The target is a B30.2/SPRY domain-containing protein from Percomorphaceae.

Target sequence: MSIRFSSNTAGLCLFSPSDSCQLTIDTNTVSRNLQLSDNNRKVTYMKEVQSYPEHPDRFDVSQLLCRTGLTGRCYWEVEWRGDVHISVSYRGISRTGDSYDCRFGWNDQSWSLKCSDSGYSVWHENKDKSISSSSVSNRVAVYVDCPAGILSFYRVSSDSLIHLHTFNTTFTQTLYPGFTVWSGSSGSDSQIQSLYLPSILSHPVQGHMNSCAKLASQTR

Starting minibinder sequence: GEREREIARLIRQIEAVQEAIRAVEAQLKANREAGASEEIIERLRAEFRRLYNEELRLFARLVAVP

Structure prediction before any mutation:
């Protein structure tokens, strides 16, 4: 299976194979609402308090940051279920205190895509914008170009990338990937509200990158 | 026991706040789609802030149960 653009936007070429990033969760930031499993690649919201040692970098909200500091171009994919934010943030975002200061997308330190069964929205400075999409898929791709001030979100459907939103701004500090995993919908599986970070494989990103130059002169 | 009863009580309170948060989120979405005034939108955002801060306070109490 390969990733392809599903868009009428010709010439959009954002990635190269070297832009793919393997994310590593910073376990010192993980909220006691969140359980890590599958070699720290799966994050699950838990009603039960997790026994993590006290740490000044640990979020009080159901969030975490990755250790992976972004200063260039980076591409990653996330599978999600329930109610999540897929985000980038400056390191200095508050870990405790008022929700406006610590929640991804609610402040000037962070940018996020909220994903749920009812759709997508983007958040920055506590201002949200609903994203029109013909369907909801549970896999999202993220691309950041830090010097360019570009942060783009896509849904992945089969092997196609379908654009959701691009933030065009100025990043003044190192960015870190971050995730909110929250209780979400009230179904019987509230403890399975989760986010999974698959291993980076060359095939999806490589296929997309190789097609990018052709797409500049063609329609997909 | 008393510990187990306190934990169960706090979890129920957290779940109730989470339901209220989902309700406010739905109201915010509906009001934005209807073109509601910024005054209405800001009142809903303030309710979001209050509810999420309450969730945090309850979780802190849950963590503190011996």
């Amino acid at each position: 299976m390969s990733i392809r653009f599903s868009s009428n936007t010709a010439g959009l070429c954002l990635f190269s194979p070297s832009d793919s990033c393997q994310l590593t969760i910073d376990t010192n930031t993980v909220s006691r609402n969140l359980q890590l499993s599958d070699n720290n690649r799966k994050v699950t919201y838990m009603k039960e308090v997790q026994s993590y040692p006290e740490h000044p970098d640990r979020f009080d909200v159901s969030q975490l940051l990755c250790r992976t500091g972004l200063t260039g171009r980076c591409y990653w994919e996330v599978e999600w279920r329930g109610d999540v934010h897929i985000s980038v943030s400056y390191r200095g975002i508050s870990r405790t205190g008022d929700s406006y200061d610590c929640r991804f997308g609610w402040n000037d330190q962070s940018w996020s895509l909220k994903c749920s069964d009812s759709g997508y929205s983007v958040w920055h400075e506590n201002k949200d914008k609903s994203i029109s999409s013909s369907s909801v898929s549970n896999r999202v791709a993220v691309y950041v170009d830090c010097p360019a001030g570009i942060l783009s979100f896509y849904r992945v459907s089969s092997d196609s990338l379908i654009h959701l939103h691009t933030f065009n701004t100025t990043f003044t500090q190192t960015l870190y990937p971050g995730f909110t995993v929250w209780s979400g919908s009230s179904g019987s599986d509230s403890q399975i509200q989760s986010l999974y970070l698959p291993s980076i494989l060359s095939h999806p990103v490589q296929g997309h990158m190789n097609s990018c130059a052709k797409l500049a002169s063609q329609t997909r | 026991g008393e510990r187990e009863r306190e934990i169960a009580r706090l979890i129920r309170q957290i779940e109730a706040v989470q339901e209220a948060i989902r309700a406010v989120e739905a109201q915010l979405k509906a009001n934005r789609e209807a073109g509601a005034s910024e005054e209405i939108i800001e009142r809903l955002r303030a309710e979001f802030r209050r509810l999420y801060n309450e969730e945090l306070r309850l979780f802190a109490r849950l963590v503190a149960v011996p």

Every structure and binding outcome described here is a computational prediction rather than a measurement.

The first design changes binder isoleucine 21 to valine, asparagine 53 to lysine and phenylalanine 59 to tyrosine. In the starting baseline, Ile21 rests on target Trp182, Asn53 hydrogen-bonds to target Asp98 and Ser99, and Phe59 contacts target Arg32, Asn33 and Val49. These mutations yield a far looser predicted binder, with no reliable placement on the target. Lysine may be too long to reproduce the asparagine's hydrogen bonds, although the three effects cannot be separated.

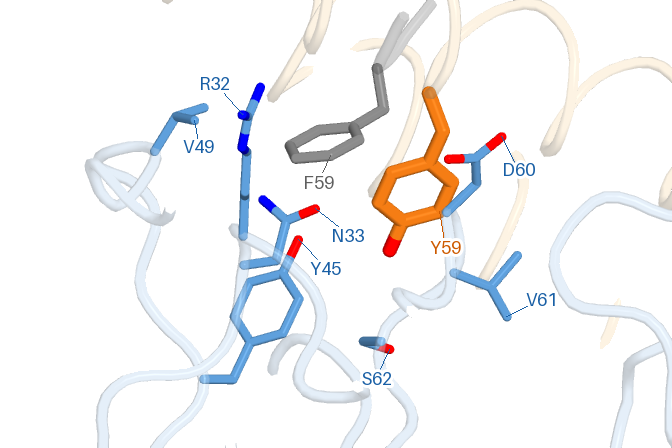
Phenylalanine 59 to tyrosine near target Arg32, Asn33 and Val49, with the old side chain gray, the new one orange and target residues blue. Each close-up shows one of several predicted models, with close polar atoms joined by dashes; the text goes by what most predictions agree on, which may be fewer bonds.

The next design changes isoleucine 21 to leucine and glutamate 55 to tyrosine. Both original residues contact target Trp182, and Glu55 also forms a salt bridge with target Arg103. Predicted binding trails far behind that of the baseline, and the binder's position becomes uncertain. Neutral tyrosine cannot keep the salt bridge, and leucine's different branching may also matter.

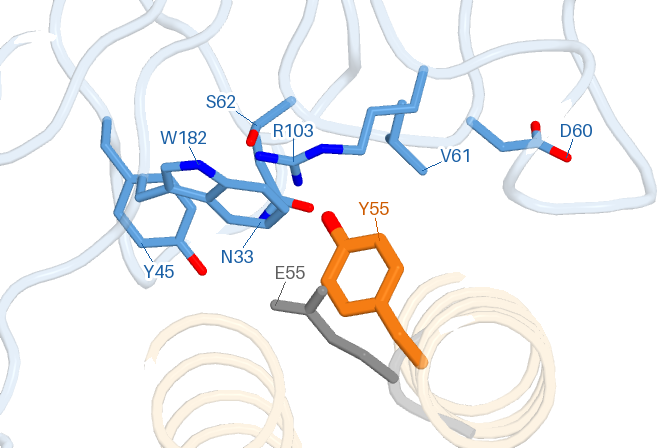
Glutamate 55 to tyrosine near target Arg103 and Trp182.

A single mutation, arginine 45 to alanine, shortens a binder side chain that hydrogen-bonds to the backbone of target Asn126. The computed outcome against the baseline is a large loss. Ala45 makes no lasting contact and the binder shifts. Binder Gln18 loses target Tyr45, and binder Arg49 loses target Asp98 and Tyr100, although hydrogen bonds form to the target backbone at Ser183 and Ser186. Arg45 thus appears to help set the binder's orientation.

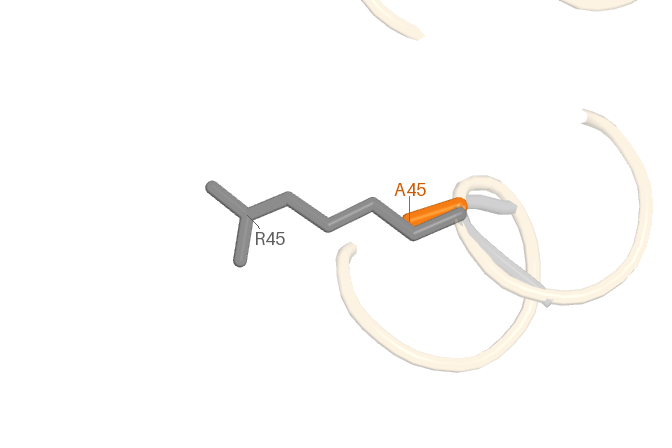
Arginine 45 to alanine, with the old binder superimposed on the new pose.

Another design combines arginine 22 to histidine, arginine 45 to lysine and phenylalanine 48 to arginine. The original residues touch target Trp182, Gly184 and Ser185 (Arg22), Asn126 (Arg45) and Trp106 (Phe48). This is likely a poorer binder than the baseline. In a shifted complex, His22 keeps only Trp182, Lys45 grazes target Asp128, and Arg48 lies against target Trp123 while pairing with Asp128. The shorter side chains at 22 and 45 may give up more than Arg48 supplies.

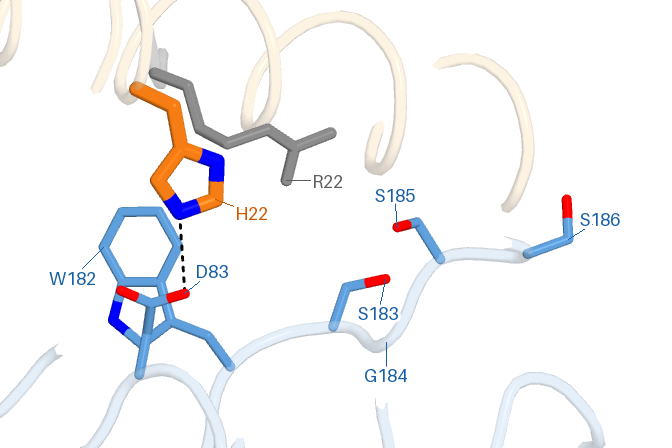
Arginine 22 to histidine beside target Trp182, Gly184 and Ser185.

Tyrosine 52 to leucine replaces a binder ring that sits among target Arg103, Trp106 and Trp182. The mutation yields a much looser binder in the prediction, and no dependable arrangement emerges. Branched leucine is probably a poor substitute for a flat ring against these planar side chains.

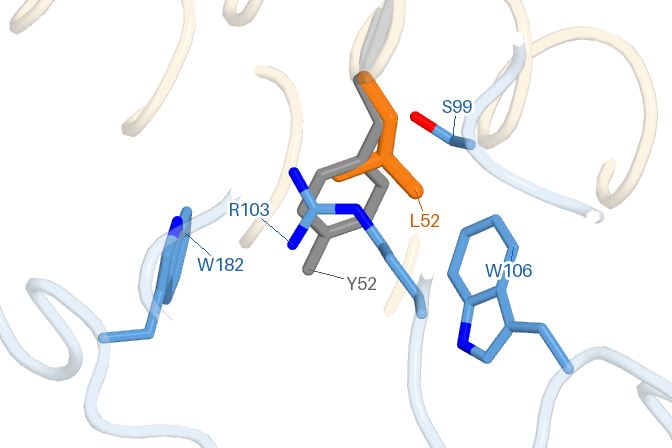
Tyrosine 52 to leucine, superimposed on the baseline pose, among target Arg103, Trp106 and Trp182.

Glutamate 15 to tyrosine, arginine 45 to isoleucine and arginine 49 to tyrosine are made together. Binder Glu15 pairs with target Lys47, Arg45 reaches target Asn126, and Arg49 pairs with target Asp98 while leaning on Tyr100. Modelled binding falls far short of the baseline, without a well-defined complex. The removal of charged contacts from both binder helices is a plausible cause.

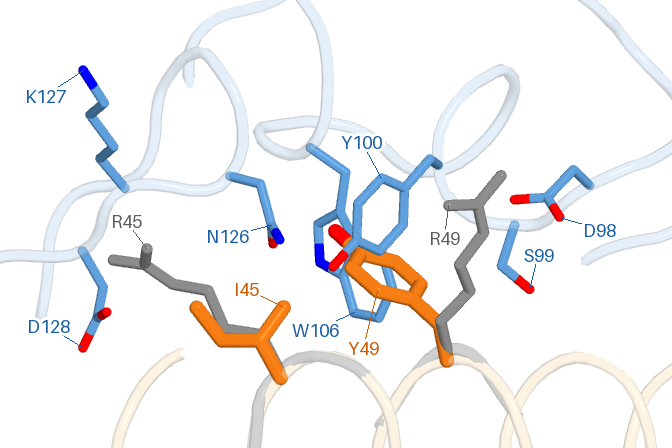
Arginine 49 to tyrosine and arginine 45 to isoleucine, superimposed on the baseline pose, near target Asp98, Tyr100 and Asn126.

The following design changes glutamate 15 to lysine, isoleucine 21 to methionine and leucine 56 to valine. Glu15 faces target Lys47, Ile21 touches target Trp182, and Leu56 rests on target Asp60 and Val61. The predicted outcome is a large loss, and the new contacts cannot be assigned. Lys15 could repel Lys47, and valine may lack leucine's reach, but neither effect is isolated.

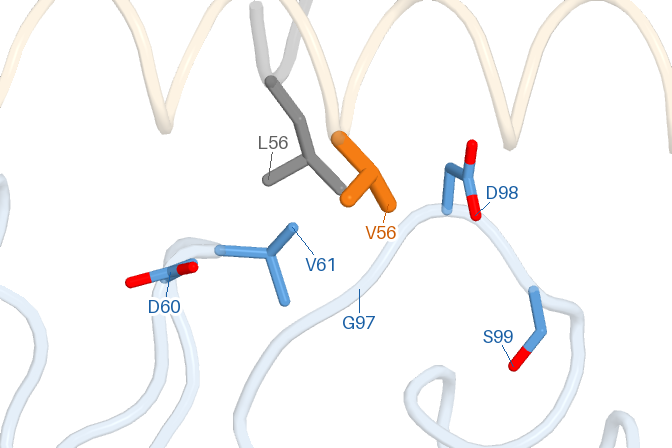
Leucine 56 to valine near target Asp60 and Val61.

Glutamine 18 to phenylalanine and glutamate 25 to methionine both alter the binder's first helix. Gln18 hydrogen-bonds to target Tyr45 and Ser183 alongside Trp182, while Glu25 pairs with target Lys114 near the like-charged Asp83. The design is expected to be a far poorer binder than the baseline, and it has no trustworthy docking position. Hydrophobic replacements presumably leave those polar target groups without partners.

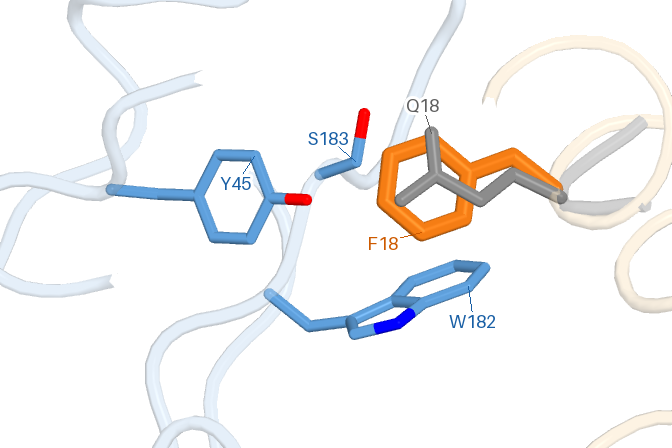
Glutamine 18 to phenylalanine, superimposed on the baseline pose, near target Tyr45, Trp182 and Ser183.

Arginine 22 to proline is paired with arginine 49 to lysine. Binder Arg22 lies along target Trp182, Gly184 and Ser185, and Arg49 engages target Asp98 and Tyr100. The pair yields a far looser predicted binder. Lys49 keeps both partners and adds target Trp106, whereas Pro22 only brushes Trp182. Proline, which also tends to distort helices, is the likelier cause, although it is not tested alone.

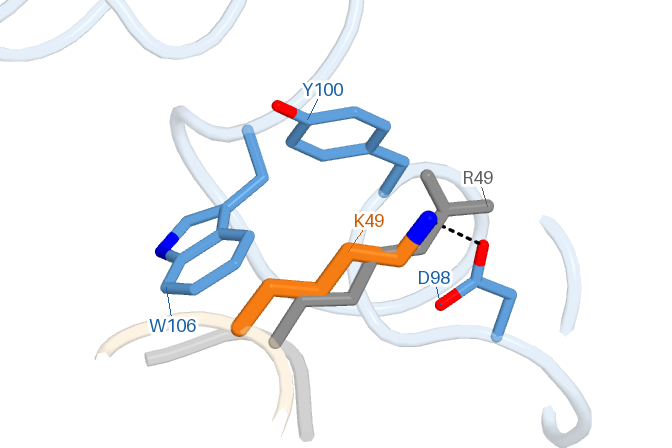
Arginine 49 to lysine near target Asp98, Tyr100 and Trp106.

A further design changes arginine 22 to glutamine, glutamate 25 to proline and leucine 56 to phenylalanine. Arg22 contacts the target around Trp182, Glu25 at Lys114, and Leu56 at Asp60 and Val61. Computed binding trails the baseline by a wide margin, with no reliable bound geometry. Proline cannot form the salt bridge and may bend the first helix, while phenylalanine may crowd its site.

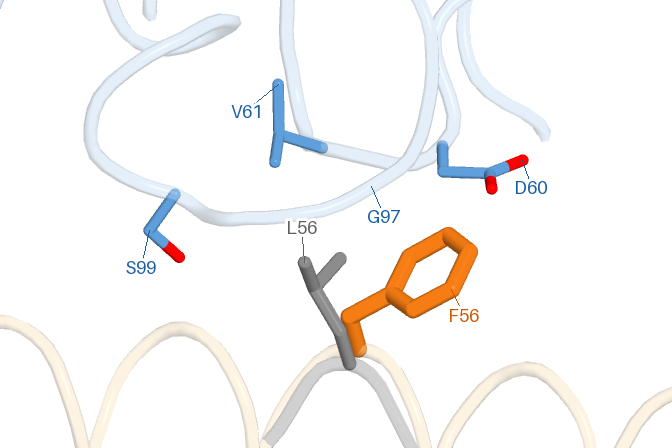
Leucine 56 to phenylalanine, superimposed on the baseline pose, near target Asp60, Val61 and Gly97.

Alanine 60 to arginine and proline 66 to serine alter binder positions that have no persistent target contact. The predicted outcome is a gain, and this design becomes the baseline. Arg60 forms a salt bridge with target Asp60 and a hydrogen bond to the backbone of target Gly97, while the terminal Ser66 touches target Val49. Binder Val63 also reaches target Arg32. Extending the interface apparently outweighs the loss of the salt bridge between binder Arg49 and target Asp98.

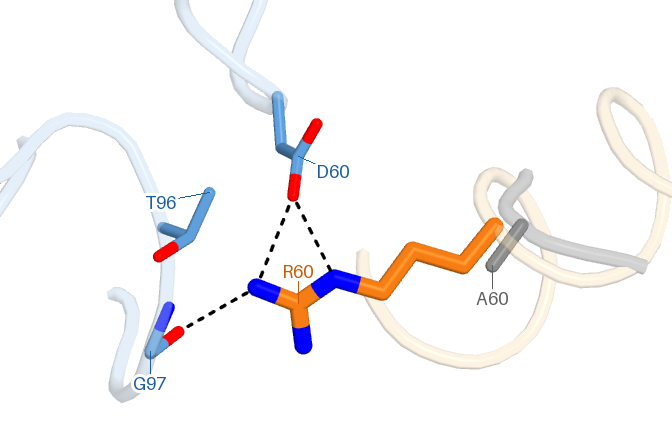
Alanine 60 to arginine near target Asp60, Thr96 and Gly97.

On this baseline, arginine 49 to valine replaces a binder residue that now rests against target Tyr100 and hydrogen-bonds to it. Predicted binding surpasses that of the baseline, and the mutation is carried forward. The valine contacts both Tyr100 and target Trp106. With the Asp98 salt bridge already absent, a compact nonpolar group may suit these aromatic rings better than a long, flexible one.

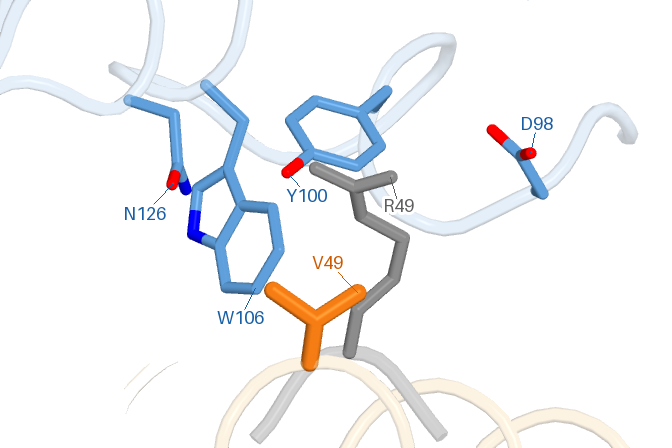
Arginine 49 to valine beside target Tyr100 and Trp106.

Arginine 32 to methionine changes a first-helix binder residue that forms a salt bridge with target Asp128. The result is likely a far poorer binder than the baseline, and its placement is unresolved. Methionine retains much of arginine's length but none of its charge, which suggests that the ion pair is important.

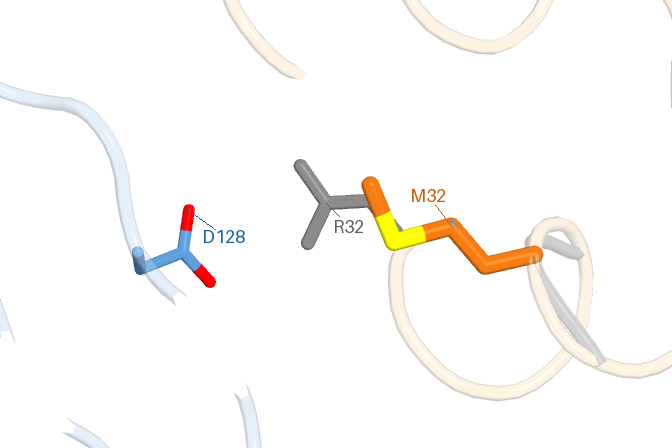
Arginine 32 to methionine, superimposed on the baseline pose, near target Asp128.

The next design changes phenylalanine 48 to arginine, tyrosine 52 to histidine and phenylalanine 59 to leucine. In the baseline, Phe48 touches target Trp106 and Trp123, Tyr52 meets target Arg103, Trp106 and Trp182, and Phe59 contacts target Asn33. Together the mutations yield a tighter predicted binder, which becomes the baseline. Arg48 keeps Trp123 and pairs with target Asp128. His52 stays against Arg103 and Trp106, with backbone hydrogen bonds to target Ser99 and Arg103, while Leu59 makes only glancing contact. Histidine may preserve the flat shape that leucine lacks at 52, and Arg48 may add attraction, but no mutation can be credited alone.

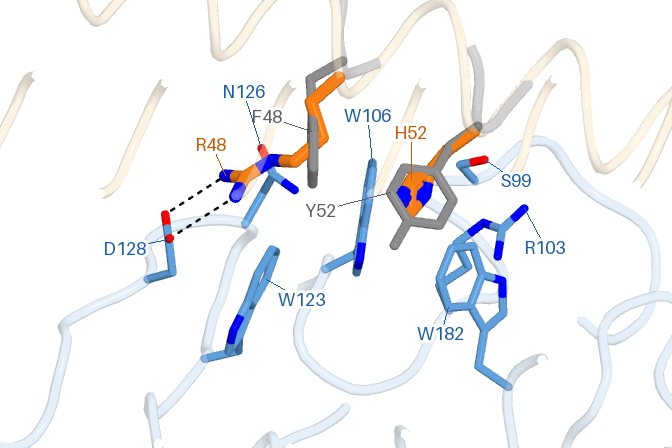
Tyrosine 52 to histidine and phenylalanine 48 to arginine near target Arg103, Trp106, Trp123 and Asp128.

Arginine 48 to glutamate reverses the charge of the binder residue that contacts target Trp123 and Asp128. The modelled outcome against the baseline is a loss. Glu48 holds neither partner, plausibly because it is shorter and is repelled by the aspartate.

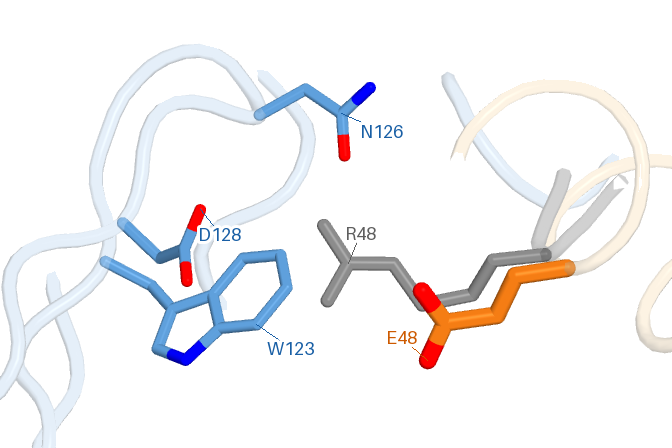
Arginine 48 to glutamate near target Trp123, Asn126 and Asp128.

The best design overall carries Arg48, Val49, His52, Leu59, Arg60 and Ser66. It is predicted to bind far better than the starting sequence, through a confidently modelled interface.

Its sequence is: GEREREIARLIRQIEAVQEAIRAVEAQLKANREAGASEEIIERLRAERVRLHNEELRLLRRLVAVS

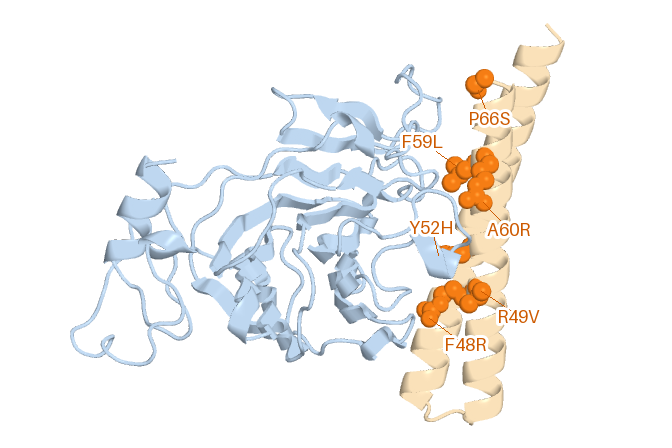
The final complex, with the target pale blue, the binder pale orange and side chains that differ from the start as orange spheres.

The predictions favor a binder that meets the target's aspartates with arginine: binder Arg32, Arg45 and Arg48 around target Asp128, and binder Arg60 at target Asp60. At the target's aromatic surface, they favor a compact nonpolar residue at binder position 49, beside Tyr100, and a flat ring at 52, beside Trp106. Single mutations support the choices at 32, 45, 48, 49 and 52.

Combined mutations give less direct support for glutamates at binder positions 15, 25 and 55, opposite target Lys47, Lys114 and Arg103. The same applies to binder Gln18, Ile21 and Arg22 around target Trp182, Asn53 at target Ser99, and Leu56 at target Val61. Binder position 59 appears not to need a ring. The predictions disfavor neutralizing or reversing charges that form salt bridges, shortening binder Arg45, putting leucine at 52 and, more tentatively, placing proline in the first helix.